User: The target is a toxin from Brevundimonas, possibly just one domain of it. Where does this nanobody sit on it?

Target: MSGYRLSKEASEDLVAIYIQGHDQFGPRQADRYQDELDALFRRLAASPGMARLRLEYDPPIRVFAFKAHVIVYDQEHDGVLIQRVRHGHEDWQGATGDERSEP

Starting nanobody: EVQLLESGGGEVQPGGSLRLSCAASGFTINQVSMSWYRQAPGKQREWVSVIRLLDRTEYAESVKGRFTISRDNAKNTLYLQMSSLRAEDTAVYYCAKGNPFVRSVDESYFDYWGQGTLVTVKP

Folding the sequences together gives this model.
């Protein structure tokens, strides 16, 4: 239905993001950010190639920056699998095995 | 493997109380949204209540003040405490597991469902 799936690790990342946002900014802002991430993941599922496949990583991944976070995902046959959602200052390559690209 | 098993249904007089349980396995109950739905004979399934991250709860108007959703994280079990029961509460009650984004009534966010437990409120 949603066109995307969450890995266990991505689900845990999203829980941590919600709790931090709720504590720092209150429930309305935390809910709003959840809505924005859900909308983004649906857009990625509709157009998985929005972020290029990064062959410099092993295994290859797709990485999309959104506000303070980096979305690590893979294309699936009918959508995407969200692997991780990491803060831009976090070492997200531990979950994917490679370093984060930076502009 | 995700599994949900409801229990605690039965027959009760109007004004009575019941507590439903939903034992969960294959995931941690406080890391997702969990919901109760019900389906009366000959009717469509309807949302009853949801418990979200940080134990934030919401209720259908028809049950506010009478039903309480809760969970016991140590037992990985969801509860629905029902009080002031009425004949119109007669239904099969289902628990459902969602993802962290689920906020209330959208069934499409609930990917696992129990088999249901019957509650009968005598006329």
């Amino acid at each position: 239905m949603s066109g995307y799936r969450l890995s266990k690790e991505a689900s845990e990342d999203l829980v941590a993001i919600y709790i931090q946002g709720h504590d720092q900014f209150g429930p309305r802002q935390a809910d709003r950010y959840q809505d924005e991430l859900d909308a983004l993941f649906r857009r990625l599922a509709a157009s998985p190639g929005m972020a290029r496949l990064r062959l410099e990583y092993d295994p290859p991944i797709r990485v999309f920056a959104f506000k303070a976070h980096v979305i690590v995902y893979d294309q699936e046959h009918d959508g995407v699998l969200i692997q991780r959602v990491r803060h831009g200052h976090e070492d997200w390559q531990g979950a994917t095995g490679d370093e984060r690209s930076e502009p | 493997e995700v599994q949900l098993l409801e229990s605690g249904g039965g027959e009760v007089q109007p004004g009575g109380s019941l507590r439903l349980s939903c034992a969960a396995s294959g995931f941690t109950i406080n890391q997702v949204s969990m919901s109760w739905y019900r389906q009366a004979p000959g009717k469509q399934r309807e949302w009853v209540s949801v418990i979200r991250l940080l134990d934030r709860t919401e209720y259908a108007e028809s049950v506010k003040g009478r039903f309480t959703i809760s969970r016991d994280n140590a037992k990985n079990t969801l509860y629905l405490q029902m009080s002031s029961l009425r004949a119109e509460d007669t239904a099969v009650y289902y628990c459902a597991k969602g993802n962290p984004f689920v906020r209330s009534v959208d069934e499409s966010y609930f990917d696992y469902w129990g088999q249901g437990t019957l509650v009968t409120v005598k006329p």

Advisor: The site is mostly helical, spanning target residues from Ser11 to His22 and from Pro27 to Arg42, with Tyr4 and Leu6 contributed by a strand. Every structure and outcome here is computed, not measured.

User: What does V102T do in the binder's CDR3?

Advisor: Predicted affinity rises, and this design becomes the incumbent, the best so far and the base for further swaps. Neither valine nor threonine holds a steady target contact, and binder Ser108 stops touching target Met1, so the contacts do not explain the gain.

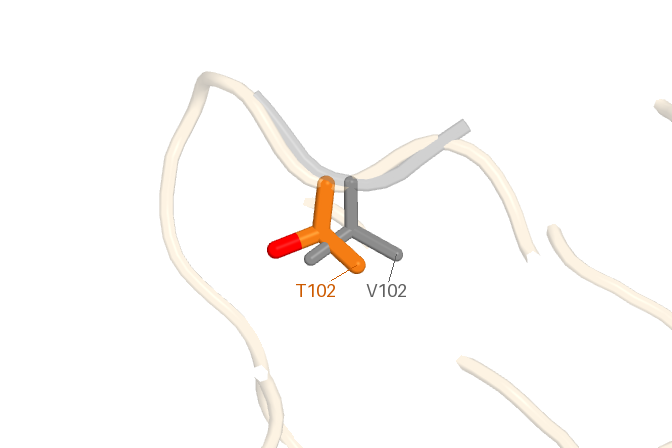
V102T, with the old side chain gray and the new one orange; target residues, blue in close-ups, are too distant to appear. Here and below, any dashes link polar atoms that lie close in one sampled model; the discussion ignores those that don't recur across predictions.

User: And R103Y, next door?

Advisor: Predicted affinity falls sharply. Binder Arg103 lies against target Asp31 and forms salt bridges with it and Asp35. With tyrosine, the nanobody cannot be placed reliably, probably because a neutral ring cannot replace a positive charge between two acids.

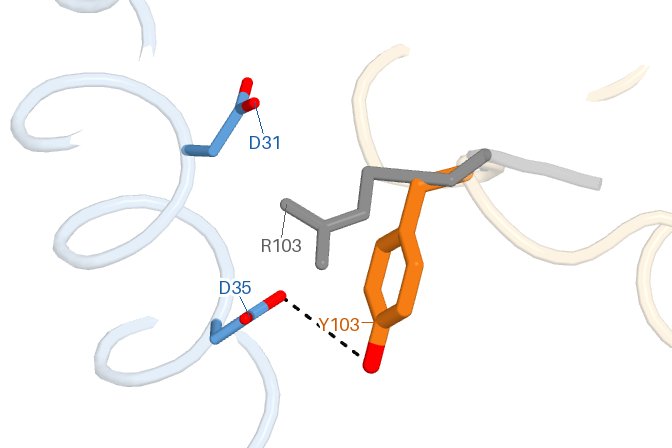
R103Y beside target Asp31 and Asp35.

User: What about Q31E, R52K and P100L, one swap in each CDR?

Advisor: The predicted effect is strongly negative. In the incumbent, binder Gln31 touches target Val15, and binder Arg52 pairs with target Asp31. Binder Pro100 rests on target Ser11, Leu14 and Val15, with a backbone hydrogen bond to Gln34. The new design has no dependable pose, and no single swap can be blamed.

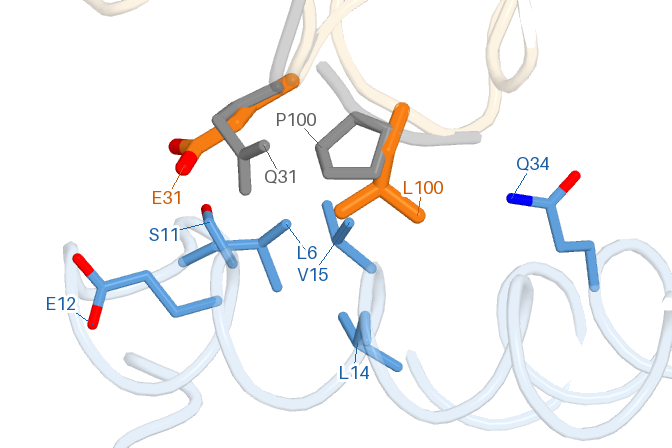
P100L and Q31E near target Leu6, Ser11, Glu12, Leu14, Val15 and Gln34.

User: How does R56M in CDR2 fare?

Advisor: Predicted affinity falls a long way. Binder Arg56 hydrogen-bonds to target Tyr18 and forms a salt bridge with Asp31, whereas methionine only leans on Tyr18. Binder Tyr109 also loses its hydrogen bond to target Arg42. Position 56 seems to need a charged tip as well as length.

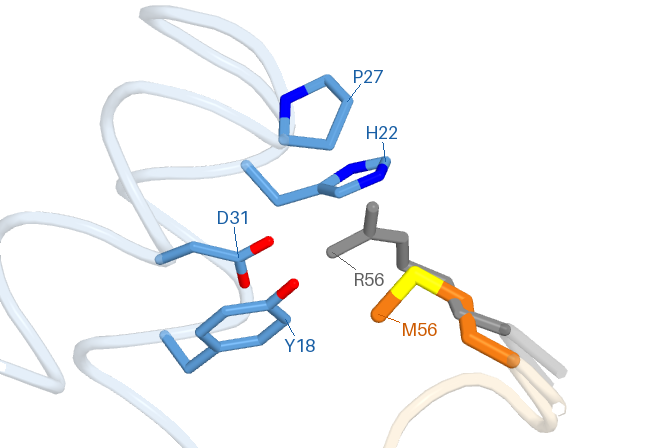
R56M with target Tyr18, His22, Pro27 and Asp31.

User: What about R52K alone, in the same loop?

Advisor: Its predicted effect is negative. Lysine keeps the charge but loses the salt bridge to target Asp31, perhaps through its shorter reach. Binder Gln31 also comes away from target Val15.

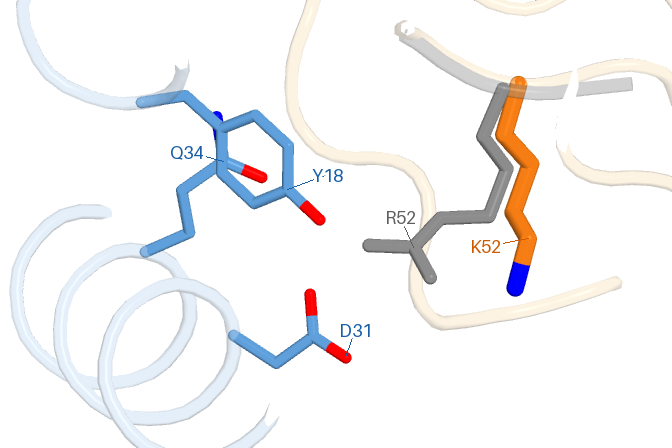
R52K near target Tyr18, Asp31 and Gln34.

User: And N99F in CDR3?

Advisor: Predicted affinity falls steeply. Binder Asn99 sits against target Leu6, and with phenylalanine no convincing complex emerges. The ring may be too bulky for that space, despite the hydrophobic neighbor.

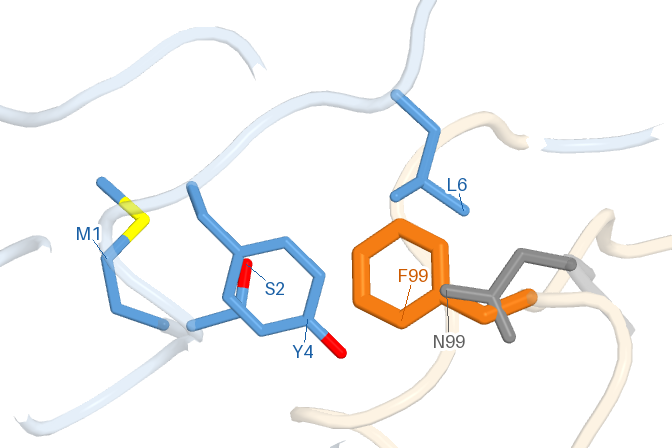
N99F with target Met1, Ser2, Tyr4 and Leu6.

User: What happens with L54P in CDR2?

Advisor: It has a large negative predicted effect. Binder Leu54 covers target Tyr18, Ile19 and His22, while the proline design has no trustworthy placement. Proline offers less reach and restricts the backbone, and either could unsettle this patch.

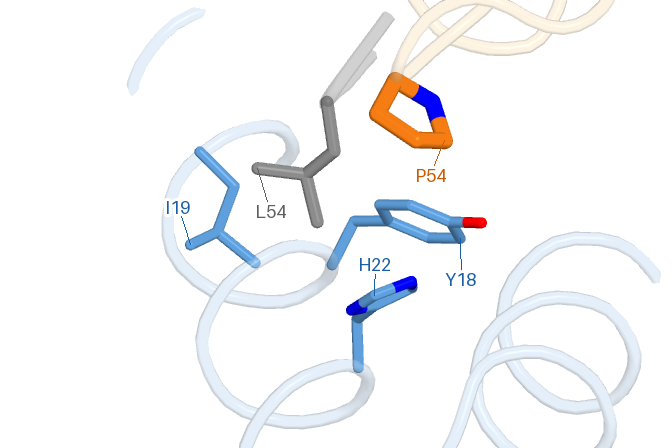
L54P beside target Tyr18, Ile19 and His22.

User: What does F101K do in CDR3?

Advisor: Predicted affinity falls heavily. Binder Phe101 nestles among target Tyr4, Leu14, Gln34, Leu37, Asp38 and Phe41, and lysine leaves the pose uncertain. Burying a charge in this largely hydrophobic pocket is probably costly, even with an acid nearby.

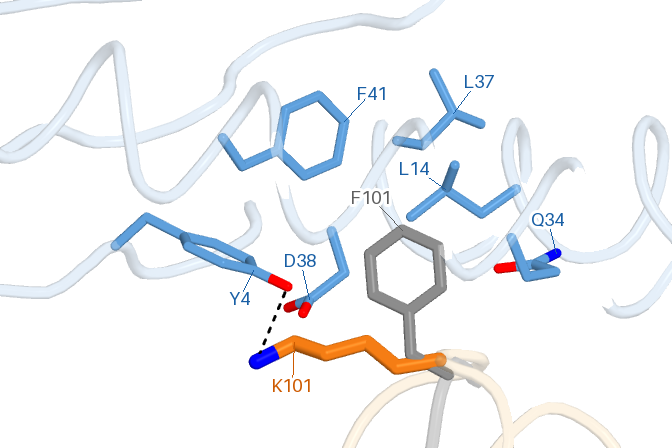
F101K among target Tyr4, Leu14, Gln34, Leu37, Asp38 and Phe41.

User: And F101L at the same position?

Advisor: Predicted affinity rises greatly, so F101L joins V102T in the incumbent. Leucine gives up target Tyr4 but keeps the rest of the pocket. Binder Arg103 now also presses against target Gln34 and Asp35, while binder Leu54 loses target Ile19. A smaller hydrophobic side chain may let CDR3 settle more snugly against the helix.

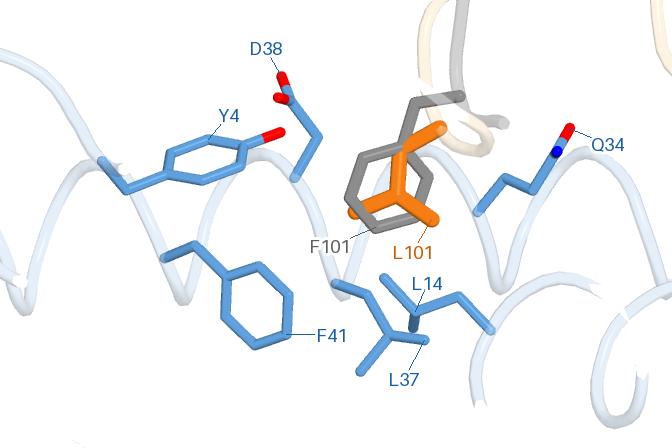
F101L among target Tyr4, Leu14, Gln34, Leu37, Asp38 and Phe41.

User: How about L53Q in CDR2?

Advisor: The predicted effect is negative. Glutamine touches target Val15 and Tyr18 just as leucine does, but binder Pro100 loses contact with target Leu14. A polar amide is probably a poorer match for this greasy surface.

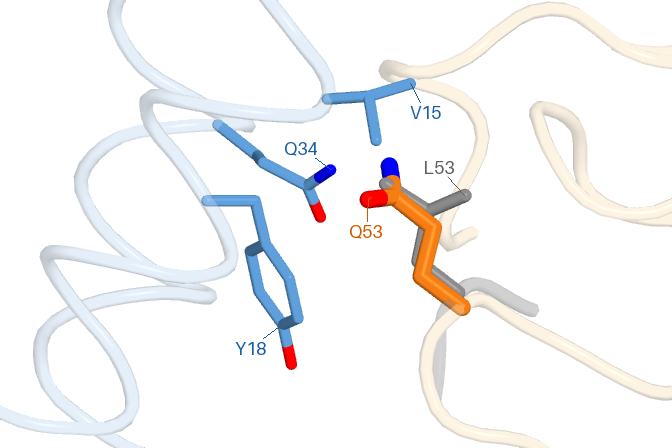
L53Q with target Val15, Tyr18 and Gln34.

User: What if R52K, L101G and R103S come together?

Advisor: Predicted affinity falls far below the incumbent's. Binder Lys52 keeps the salt bridge to target Asp31 but lacks the hydrogen bond that arginine now makes to target Gln34. Binder Gly101 only grazes the target, and binder Pro100 loses its backbone bond to target Gln34. Binder Ser103 touches target Asp31 and hydrogen-bonds to Asp35, without arginine's salt bridges. The emptied pocket and lost charge are plausible causes, though this design cannot separate them.

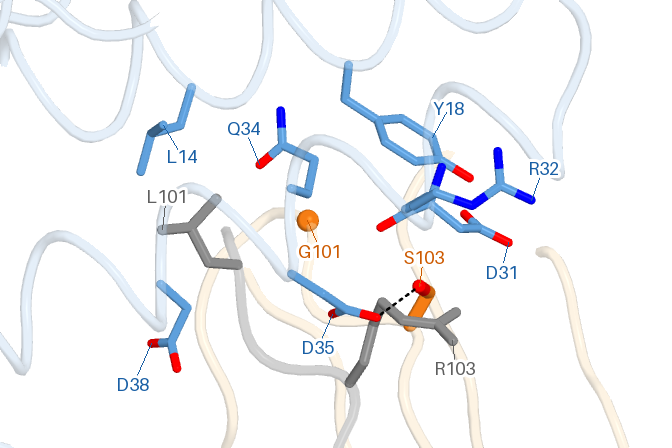
L101G and R103S near target Leu14, Tyr18, Asp31, Gln34, Asp35 and Asp38.

User: And R52K by itself on this incumbent?

Advisor: Predicted affinity is essentially unchanged, and the incumbent keeps Arg52. Lysine drops the links to target Asp31 and Gln34 at no evident cost. Since the same swap is unfavorable alongside binder Phe101, the value of those links appears to depend on the rest of the interface.

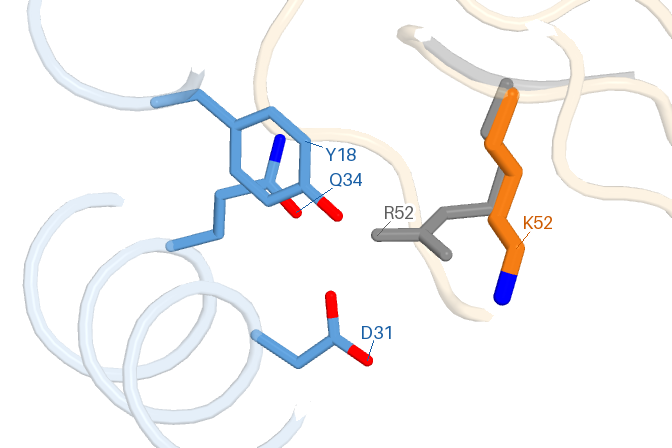
R52K beside target Tyr18, Asp31 and Gln34.

User: What comes of Q31Y, R52W and L54Q, across CDR1 and CDR2?

Advisor: Together they have a strongly negative predicted effect. Binder Tyr31 keeps target Val15 and adds Glu12, but binder Trp52 has no steady partner in place of target Asp31 and Gln34. Binder Gln54 retains target Tyr18 and loses His22. The losses may outweigh the added contact, though each swap's share is unknown.

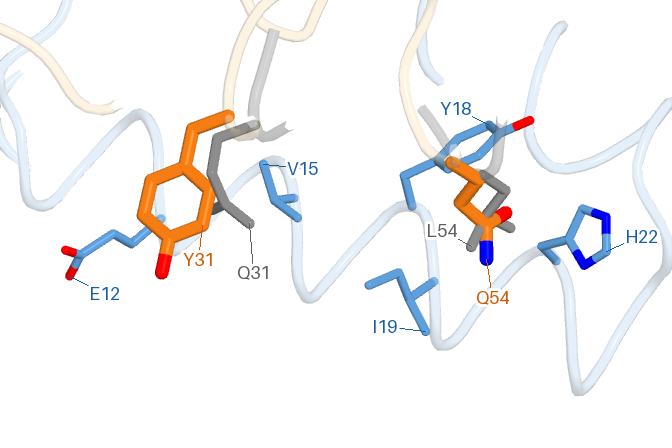
L54Q and Q31Y with target Glu12, Val15, Tyr18, Ile19 and His22.

User: What about T28D in CDR1, with P100I and L101F?

Advisor: Predicted affinity falls markedly. Binder position 28 has no steady contact either way. Binder Ile100 keeps target Leu14, Val15 and the backbone bond to Gln34, but misses Leu6 and Ser11, which proline touches. Binder Phe101 regains target Tyr4. Meanwhile, binder Asn99 leaves target Leu6, and binder Arg103 no longer nestles against target Gln34 and Asp35. Undoing F101L probably contributes, given that swap's effect alone.

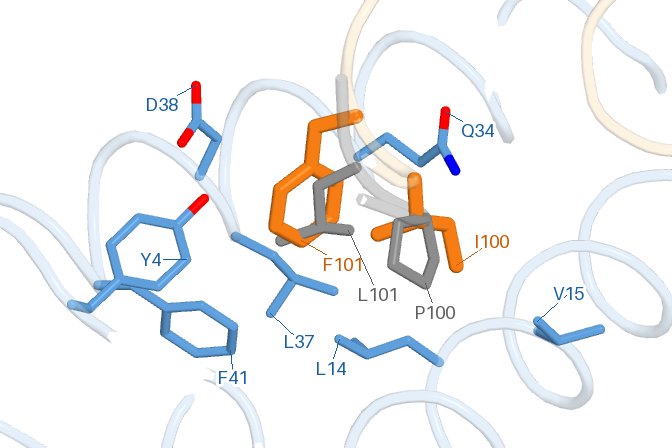
L101F and P100I among target Tyr4, Leu14, Val15, Gln34, Leu37, Asp38 and Phe41.

User: And R56K in CDR2, with D106E and Y109R in CDR3?

Advisor: The predicted effect is positive, and all three enter the incumbent. Binder Lys56 preserves arginine's bonds to target Tyr18 and Asp31, while position 106 has no steady contact before or after. Binder Tyr109 rests on target Arg42; its arginine replacement forms a salt bridge with target Asp38, though close to Arg42's like charge. Binder Arg52 lets go of target Asp31 and Gln34. The new salt bridge could explain the gain, but no design isolates it.

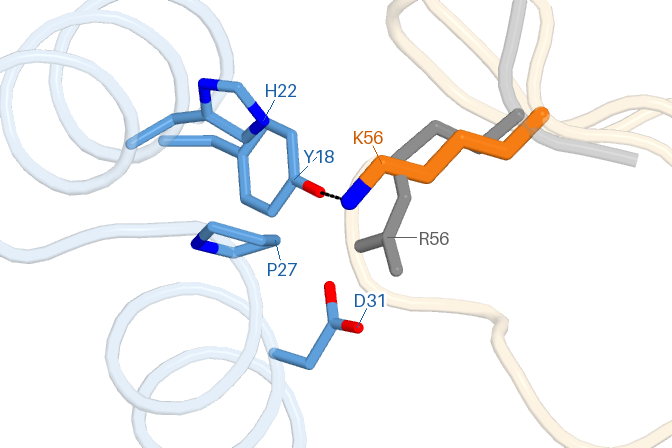
R56K with target Tyr18, His22, Pro27 and Asp31.

User: What does R109P do from there?

Advisor: Predicted affinity falls. Proline loses the salt bridge to target Asp38 and merely brushes Gly3. Binder Arg52 regains its bridge to target Asp31, but binder Arg103 trades its own for a hydrogen bond to that residue's backbone and slips off target Gln34. This suggests Arg109 is useful, although proline may also reshape the loop.

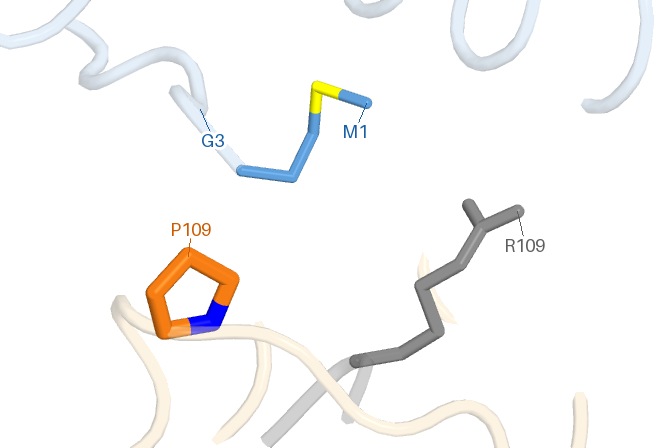
R109P near target Met1 and Gly3, with the old binder laid onto the new pose.

User: Which design is best overall?

Advisor: The one carrying R56K, F101L, V102T, D106E and Y109R, whose predicted affinity is far above the starting nanobody's.

Its sequence: EVQLLESGGGEVQPGGSLRLSCAASGFTINQVSMSWYRQAPGKQREWVSVIRLLDKTEYAESVKGRFTISRDNAKNTLYLQMSSLRAEDTAVYYCAKGNPLTRSVEESRFDYWGQGTLVTVKP

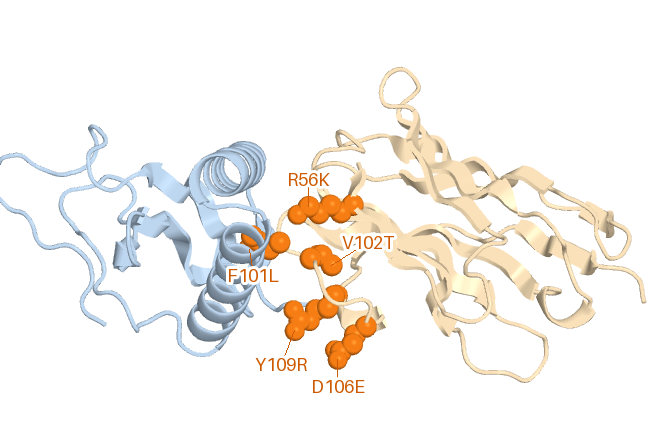
The whole final complex, with the target pale blue, the binder pale orange and side chains that differ from the start as orange spheres.

User: So what does this target want from a binder?

Advisor: The predictions favor a hydrophobic center bordered by positive charges. At binder position 101, leucine suits the pocket around target Leu14, Leu37 and Phe41 better than phenylalanine does. Beside it, binder Asn99 touches target Leu6 and, in the best design, hydrogen-bonds to Tyr4. Binder Pro100 covers target Leu6, Ser11, Leu14 and Val15, though it is never swapped alone. In CDR2, Leu53 and Leu54 supply nonpolar surface for target Val15, Tyr18 and His22.

Around that center, the favored arrangement pairs binder Arg103 with target Asp31 and Asp35, lysine or arginine at binder position 56 with target Tyr18 and Asp31, and, less certainly, binder Arg109 with target Asp38. Binder Arg52 matters only in some settings. On the binder, the predictions argue against a charge at 101, a bulky ring at 99, a polar side chain at 53, proline at 54 or 109, and losing the positive charge at 56 or 103.